The target is a TIGR01244 family phosphatase from Parvularcula, or possibly one domain of it.

Target sequence: MDRPLNGRITVAGQISPDQLPAIKASGHNVLVDSRPDQEVGDDLQSERMRIAAEAAGLTFHYIPMTPGQMPEPSAVADFLAALQGGKVFAYCGGGPRAIVLASFAAAQEGKPIEEILDDARSAGIDLSPARQQLIERGASEG

Starting nanobody, numbered sequentially rather than by an antibody scheme: QVQLVESGGGLVQVGGSLRLSCVVSGSTFSNAEVGWYRQAPGKRREMVADIYFLNITNYAGSVKGRFTISRDNAKKTSYLQMNNVKPEDTGVYYCRLLAGGEYWGQGTQVTVSS

In silico complex, binder last:
Amino acid sequence: MDRPLNGRITVAGQISPDQLPAIKASGHNVLVDSRPDQEVGDDLQSERMRIAAEAAGLTFHYIPMTPGQMPEPSAVADFLAALQGGKVFAYCGGGPRAIVLASFAAAQEGKPIEEILDDARSAGIDLSPARQQLIERGASEG
Amino acid sequence: QVQLVESGGGLVQVGGSLRLSCVVSGSTFSNAEVGWYRQAPGKRREMVADIYFLNITNYAGSVKGRFTISRDNAKKTSYLQMNNVKPEDTGVYYCRLLAGGEYWGQGTQVTVSS
Repeated sequence: MDRPLNGRITVAGQISPDQLPAIKASGHNVLVDSRPDQEVGDDLQSERMRIAAEAAGLTFHYIPMTPGQMPEPSAVADFLAALQGGKVFAYCGGGPRAIVLASFAAAQEGKPIEEILDDARSAGIDLSPARQQLIERGASEG
Repeated sequence: QVQLVESGGGLVQVGGSLRLSCVVSGSTFSNAEVGWYRQAPGKRREMVADIYFLNITNYAGSVKGRFTISRDNAKKTSYLQMNNVKPEDTGVYYCRLLAGGEYWGQGTQVTVSS
């Protein structure tokens, strides 16, 4: 199920290539694939998703998120670069990794910590356990 | 060879409690994503609870406030504490691990009786 995280970012679990035209039509410009290729079969590999996304008119970024780990600074930087292309639809397997990546990107932009935590909660994830890590990565305390 | 072995299922009375365990071998555990899913007859397998890095947790709305996921990294074990169980909690409960790949246990049956 897809969910708005904020005005620039929608997050979701796994999607299929045939959903991409609808994602474009709903106003997204950029697709971010955060699900590592080793987690999916041939039809959902990042190369297949890239081809389908570009055919639908979406710019594509593959930013795989290792399960169980904080986003690497390079993944956060890549996500911020993806945001330069417009409204982002970001997906992973179940959705939480995309929320985490986008939240750390917001932290690096210096967004208020309470705004980051509230947005994540509205999208279905309580990130309060990562509060200090978000502040360390740049979130403002108010 | 990653193996996930669930245990702790069985018969439980409505309103009662049950604790499921999932022991993981052959994989790193401490930073893996671990989850519990369930499947009732004729229904799709659905997420019940997930636990991520820093013990960030996610629950299905139907179990929030009643179920608690946890893990013990030293024992490579995930737990699902099921409290105040309801008939709709009946099903086969599967442990799921994301650790460089997706791995599933064989499942353990939970039956809630009135």

All structures and outcomes here are computed predictions, and none has been measured in an experiment.

Does the F53Q+N58S variant show higher predicted affinity than the starting design? In the binder's CDR2, Phe53 rests against target Gly68, Gln69, Met70 and Val100, and Asn58 against target Ile125.

No, predicted affinity is diminished, and the starting design remains the current lead. The variant cannot be placed reliably on the target, so its contacts are unknown. Losing an aromatic ring beside methionine and valine is a plausible cost, but either mutation could be responsible.

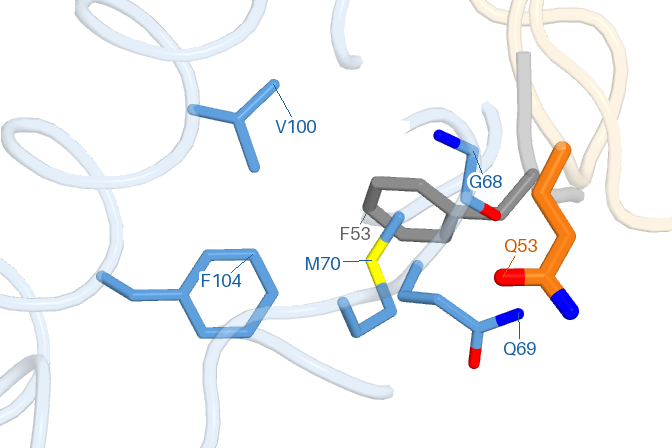
F53Q beside target Gly68, Gln69, Met70 and Val100, with the old side chain in gray, the new one in orange and target residues in blue. Each close-up shows one of several predicted models, with close polar atoms joined by dashes; the description keeps to bonds found in a majority of the models.

How does N31L+I56M alter the modelled interaction? Binder Asn31, in CDR1, only grazes target Pro67, Gly68 and Gln69, while Ile56, in CDR2, lies against target Leu127 and Pro129.

The predicted interaction is diminished, and no dependable binding arrangement emerges. A flexible methionine may fit that target loop less well than a branched isoleucine, though its effect cannot be separated from that of the new leucine.

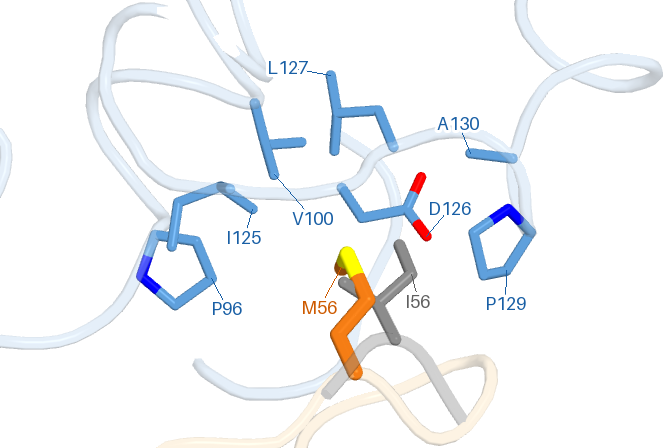
I56M with target residues including Ile125, Leu127 and Pro129.

Relative to the current lead, would Y52L+F53R be expected to raise or lower binding? Binder Tyr52 meets Pro96 in a target helix, and its neighbor Phe53 covers the target patch around Met70 and Val100.

Lower it, most likely. The modelled complex is too uncertain to show new contacts. Arginine would bring a charge to a largely nonpolar patch, which may be unfavorable, but this trial also removes two aromatic rings at once.

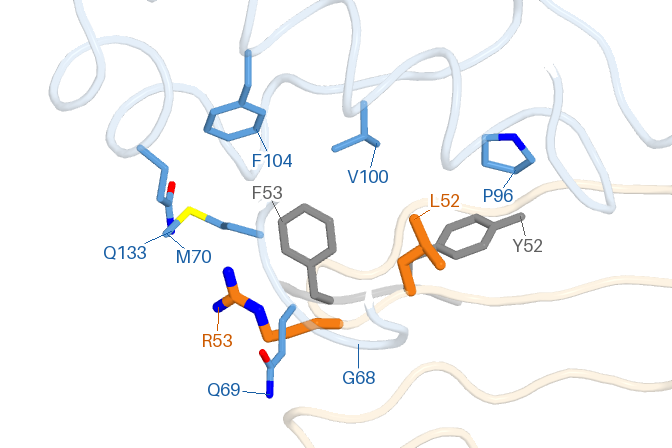
Y52L+F53R with target residues including Met70, Pro96 and Val100.

Judge the F53L+G100T variant: does predicted binding drop? It replaces the binder's ring next to target Met70 and Val100, along with a CDR3 glycine that just brushes target Gln38.

Yes, it is predicted to drop, and the nanobody finds no convincing position on the target. Leucine may cover too little surface, or threonine may restrict a loop that needs glycine's flexibility.

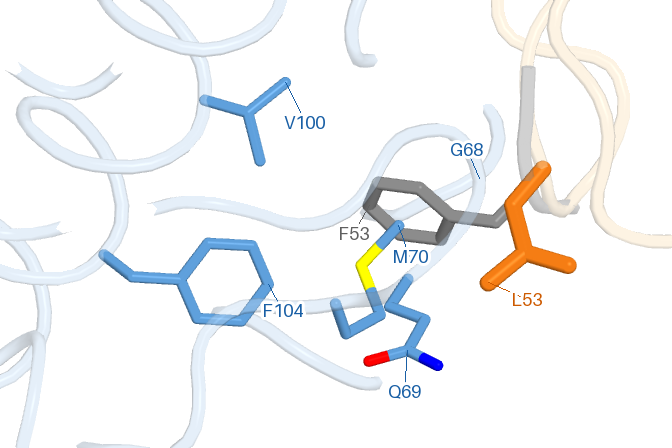
F53L beside target Gly68, Gln69, Met70, Val100 and Phe104.

Is L54E better, worse or the same as the current lead for predicted binding? Binder Leu54, in CDR2, sits against target Ala130 and Gln133.

Worse. The variant's placement is uncertain, so the reason must be inferred from the old contacts. Glutamate would probably have to shed water to occupy leucine's spot, and neither of those target residues offers a positive charge in return.

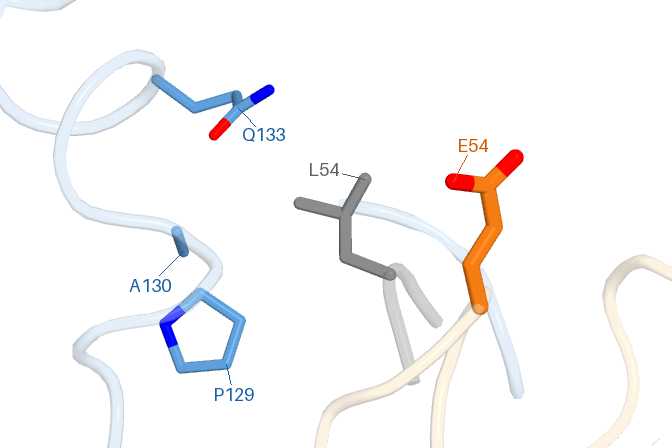
L54E, laid onto the earlier design's pose, near target Pro129, Ala130 and Gln133.

Does predicted binding survive Y52M+N58P intact? Both mutations are in the binder's CDR2, where Tyr52 touches target Pro96 and Asn58 touches target Ile125.

Yes, and it is predicted to improve greatly, making this variant the current lead. Met52 reaches target Pro96, Arg97 and Val100, while Pro58 contacts target Pro96 and Ile125. Two nonpolar side chains probably suit this mostly hydrophobic surface, though neither can take the credit alone. Elsewhere, binder Leu98 now meets target Glu39, and like charges approach each other: binder Arg96 near target Arg97, and binder Glu102 near target Glu39.

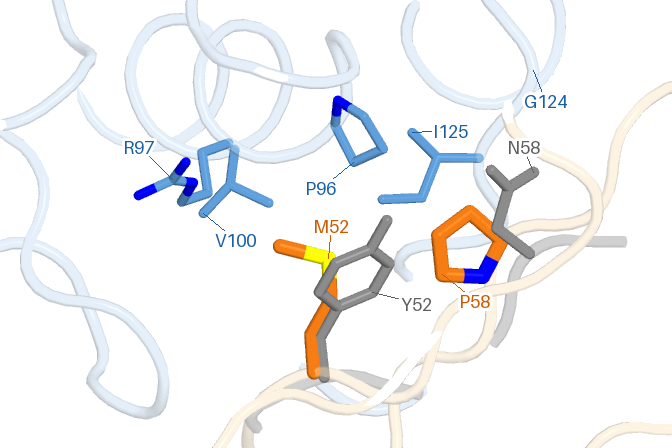
Y52M+N58P beside target Pro96, Arg97, Val100, Gly124 and Ile125.

Does R96Q enhance predicted affinity over the current lead? Binder Arg96, in CDR3, lies close to target Arg97.

Yes, predicted affinity is enhanced, and R96Q joins Y52M+N58P in the current lead. Gln96 makes no lasting contact with the target, while the binder's framework residue Met47 settles against target Pro96. The benefit likely comes from relieving repulsion between positive charges, which would explain how a mutation can help without forming a contact of its own.

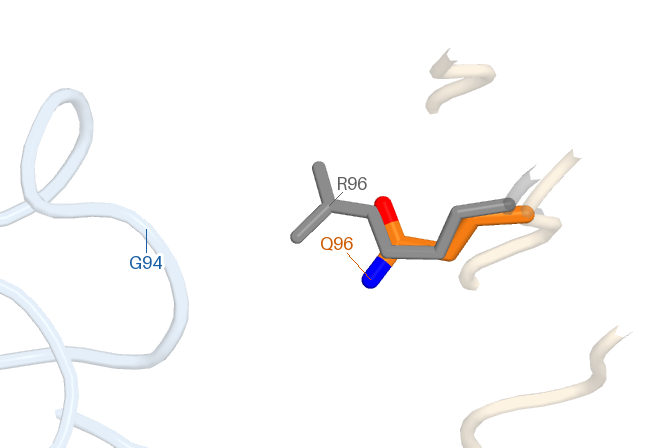
R96Q shown with target Gly94.

What does L54N+I56M do to the modelled interaction? Binder Leu54 contacts target Ala130 and Gln133, and binder Ile56 now lies against target Ile125, Leu127 and Pro129.

The predicted interaction is greatly diminished. Asn54 scarcely reaches target Gln133, and Met56 keeps target Leu127 and Pro129 but exchanges Ile125 for Ala130. Binder Pro58 also loses target Ile125, and binder Leu98 loses target Glu39. A short polar residue at 54 and a reshaped one at 56 may together loosen the hydrophobic fit.

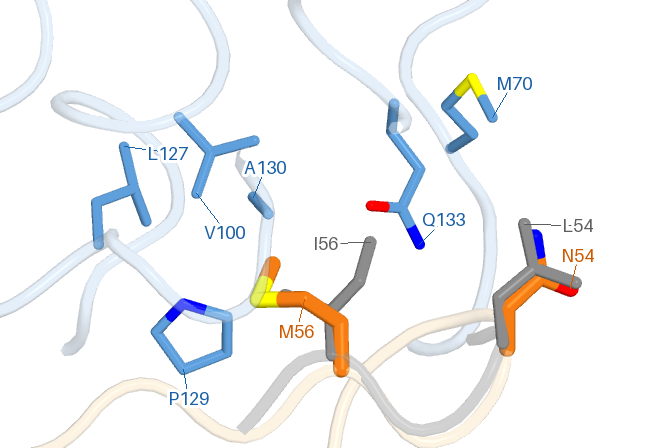
L54N+I56M, with the old binder laid onto the new pose, near target Leu127, Pro129, Ala130 and Gln133.

Would M52Y+P58N be expected to raise or lower binding? It restores two starting residues while keeping R96Q. In the current lead, Met52 touches target Pro96, Arg97 and Val100, and Pro58 touches target Pro96 and Ile125.

Lower it, most likely, and by a wide margin. Tyr52 keeps target Arg97 and Val100 but loses Pro96, while Asn58 only skims target Pro96 and Gly124. Binder Met47 also comes away from that proline. This suggests that enclosing target Pro96 with nonpolar side chains is an important part of the interface.

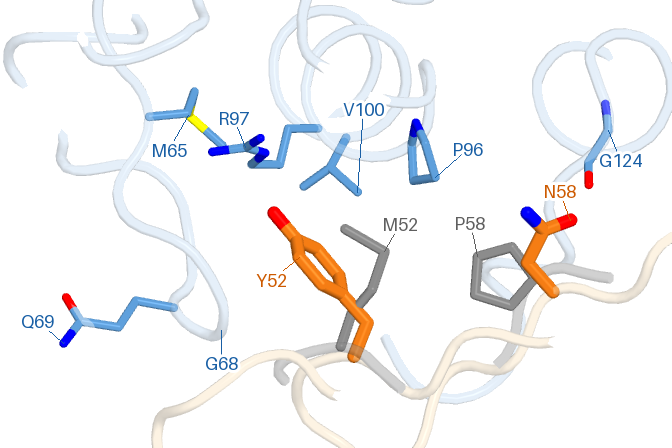
M52Y+P58N with target residues including Pro96, Arg97, Val100 and Gly124.

Consider F53L on its own: does predicted binding drop? In the current lead, Phe53 spans target Gln69, Met70, Pro71 and Val100.

Yes, it is predicted to drop sharply. Leu53 reaches only target Gly68 and Met70. Binder Met52 also loses target Val100, although binder Leu54 gains target Pro129. Hydrophobic character alone seems insufficient at position 53, where the broad ring probably serves to bridge the target's loop and helix.

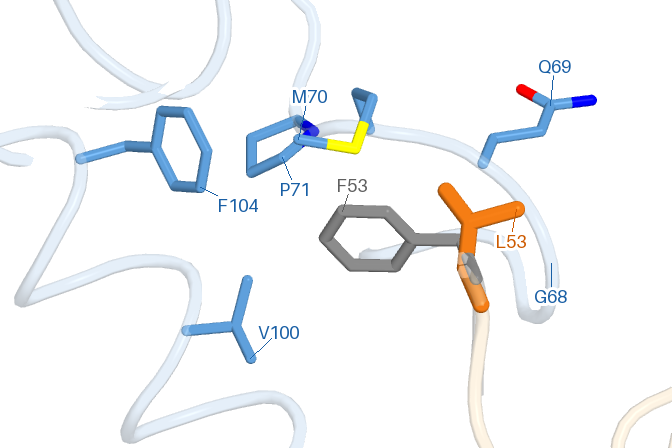
F53L beside target Gly68, Gln69, Met70, Pro71, Val100 and Phe104.

Is E33L+I56V predicted to bind better than, worse than or the same as the current lead? Binder Glu33, in CDR1, leans on target Pro67, and binder Ile56 on target Ile125, Leu127 and Pro129.

Much worse. Leu33 still meets target Pro67, but the shorter Val56 no longer reaches target Ile125, and binder Met47 loses target Pro96. Isoleucine's extra carbon may matter for filling this site, though removing the charge at position 33 could also contribute.

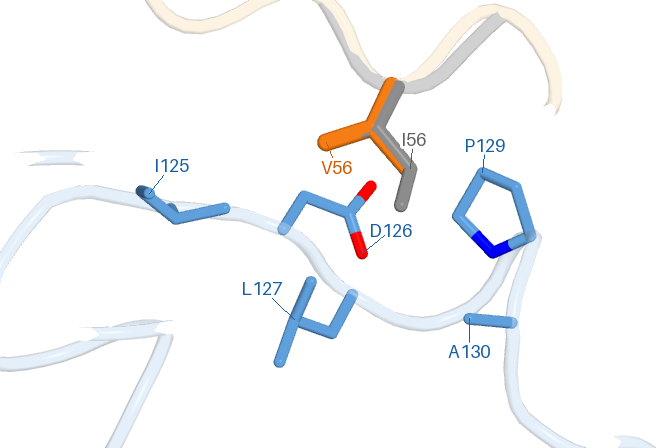
I56V beside target Ile125, Asp126, Leu127, Pro129 and Ala130.

Does predicted binding come through D50N intact? Binder Asp50, in CDR2, makes only glancing contact with target Pro96.

Yes, it is predicted to stay about the same, and the current lead is kept. Asn50 has no persistent target contact, while binder Glu33 now touches target Gly68 and hydrogen-bonds to its backbone. The charge at position 50 appears to matter little, and the added hydrogen bond brings no evident gain.

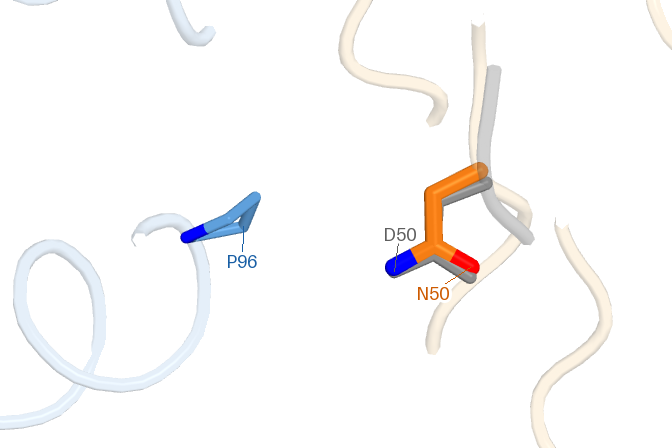
D50N shown with target Pro96.

Does L98D show higher predicted affinity than the current lead? Binder Leu98, in CDR3, rests against target Glu39 and Pro67.

No, predicted affinity is greatly diminished. Asp98 still touches target Pro67 but puts a negative charge near target Glu39. Binder Glu33 loses target Pro67, and binder Met47 loses target Pro96. Repulsion between the acids, along with the loss of leucine's nonpolar bulk, likely unsettles the wider interface.

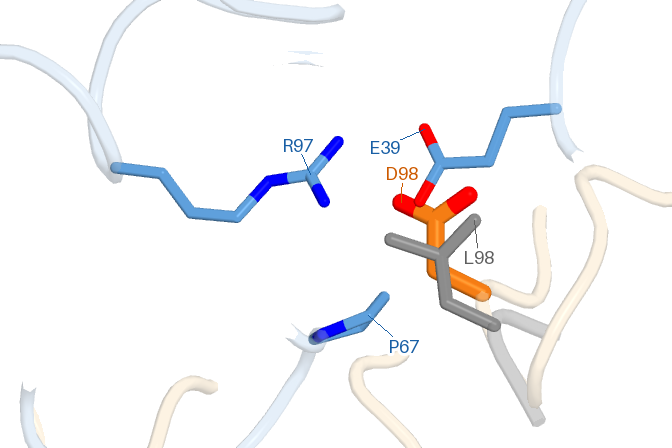
L98D beside target Glu39, Pro67 and Arg97.

How does L54M affect the modelled interaction? It replaces the binder leucine that contacts target Ala130 and Gln133.

It leaves the predicted interaction essentially unaltered, so Leu54 stays. Met54 touches the same target residues. Given the poorer results with glutamate and, in a paired mutation, asparagine, this position seems to favor a sizeable nonpolar side chain without demanding one exact shape.

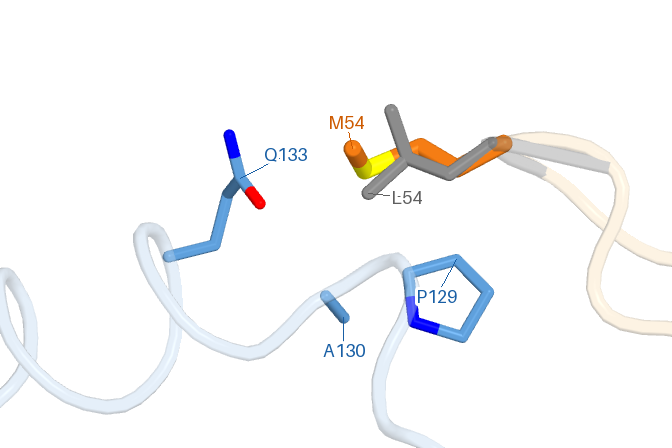
L54M beside target Pro129, Ala130 and Gln133.

Relative to the current lead, should E102Y be expected to raise or lower binding? Binder Glu102, in CDR3, forms a salt bridge with target Arg35 but also lies against the like-charged target Glu39.

Lower it substantially, most likely. Tyr102 gives up the salt bridge, hydrogen-bonds to target Glu39 and touches target Pro67. Binder Glu33 gains a hydrogen bond to the backbone of target Gly68, and binder Met47 reaches target Gly94, but binder Leu98 loses target Glu39. These contacts do not readily explain so large a decline, although the bulky ring may displace its neighbors.

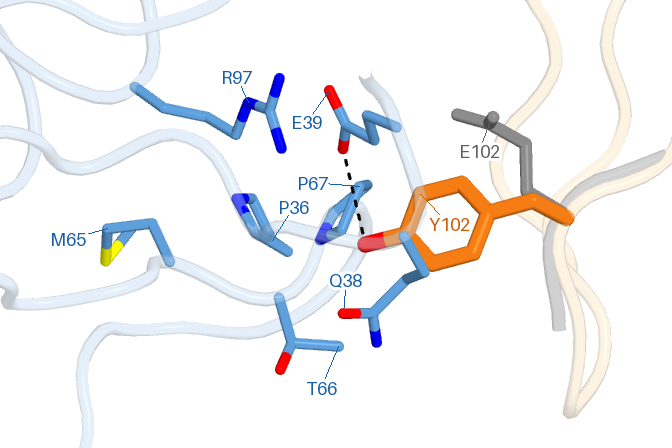
E102Y, with the old binder laid onto the new pose, near target Gln38, Glu39, Pro67 and Arg97.

Judge E102A: does predicted binding drop? Here alanine replaces the same binder glutamate next to target Arg35 and Glu39.

No, it is predicted to hold steady, and the current lead keeps Glu102. Ala102 still touches target Glu39, and binder Tyr37 gains a hydrogen bond to the backbone of target Gly94. Losing an attraction and a repulsion together may roughly cancel. Since alanine also lacks the salt bridge, tyrosine's result more likely reflects its size.

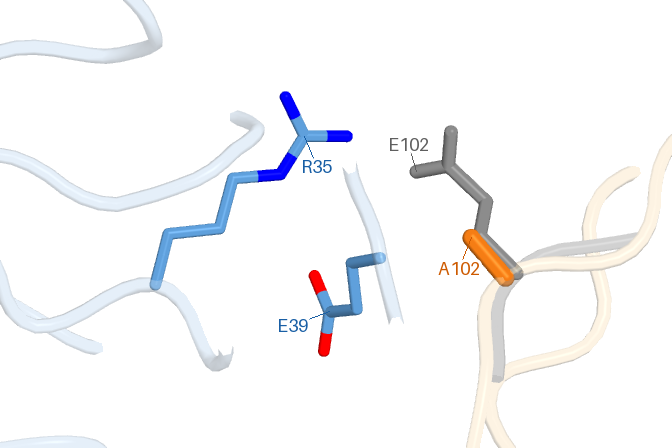
E102A beside target Arg35 and Glu39.

Is P58A better, worse or the same as the current lead for predicted binding? Binder Pro58 sits against target Pro96 and Ile125.

Better, and the variant becomes the current lead. Ala58 touches the same target residues, so its own contacts do not explain the gain. Elsewhere, binder Glu33 leaves target Pro67 to form a salt bridge with target Arg97, and binder Asp50 closes in on target Pro96. Releasing proline's backbone constraint may let the nanobody settle more favorably while keeping a small nonpolar group in place.

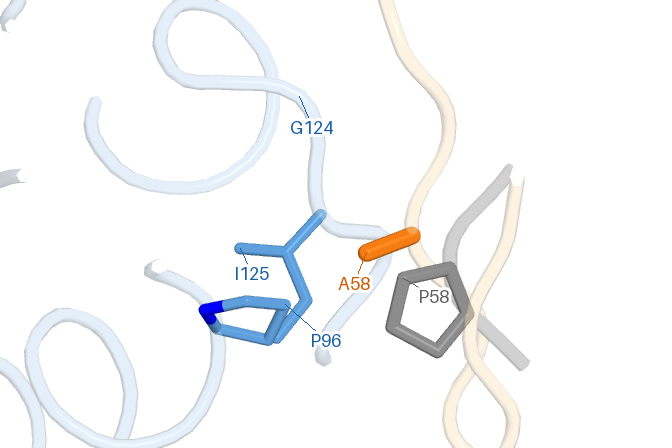
P58A beside target Pro96, Gly124 and Ile125.

The best design overall carries Y52M+N58A+R96Q relative to the start. It is predicted to bind far better than the starting nanobody, and its interface is modelled with confidence.

Final sequence: QVQLVESGGGLVQVGGSLRLSCVVSGSTFSNAEVGWYRQAPGKRREMVADIMFLNITAYAGSVKGRFTISRDNAKKTSYLQMNNVKPEDTGVYYCQLLAGGEYWGQGTQVTVSS

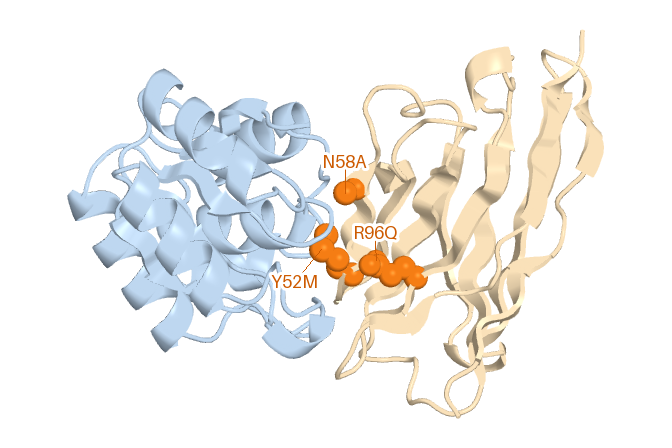
The whole final complex, with the target in pale blue, the binder in pale orange and the side chains that differ from the start as orange spheres.

Against this target, the predictions favor a largely hydrophobic CDR2. Binder Met52 and Ala58, helped by framework Met47, cover the target surface formed by Pro96, Val100 and Ile125. Position 53 favors phenylalanine's ring against target Met70 and Val100, and position 54 accepts leucine or methionine beside target Ala130 and Gln133. Isoleucine is the best-supported choice at 56, although its replacements were only tried alongside other mutations. Binder Thr57 and Tyr59 add backbone hydrogen bonds to target Asp126 and Gly124, respectively.

Around that core, the predictions favor respecting the target's charges: neutral glutamine at binder position 96, leucine at 98 against target Glu39 and Pro67, and glutamate or alanine at 102. Binder Glu33 pairs with target Arg97, though its contribution was never isolated. They argue against arginine at 96, an acid at 54 or 98, shrinking Phe53 to leucine, and a bulky tyrosine at 102.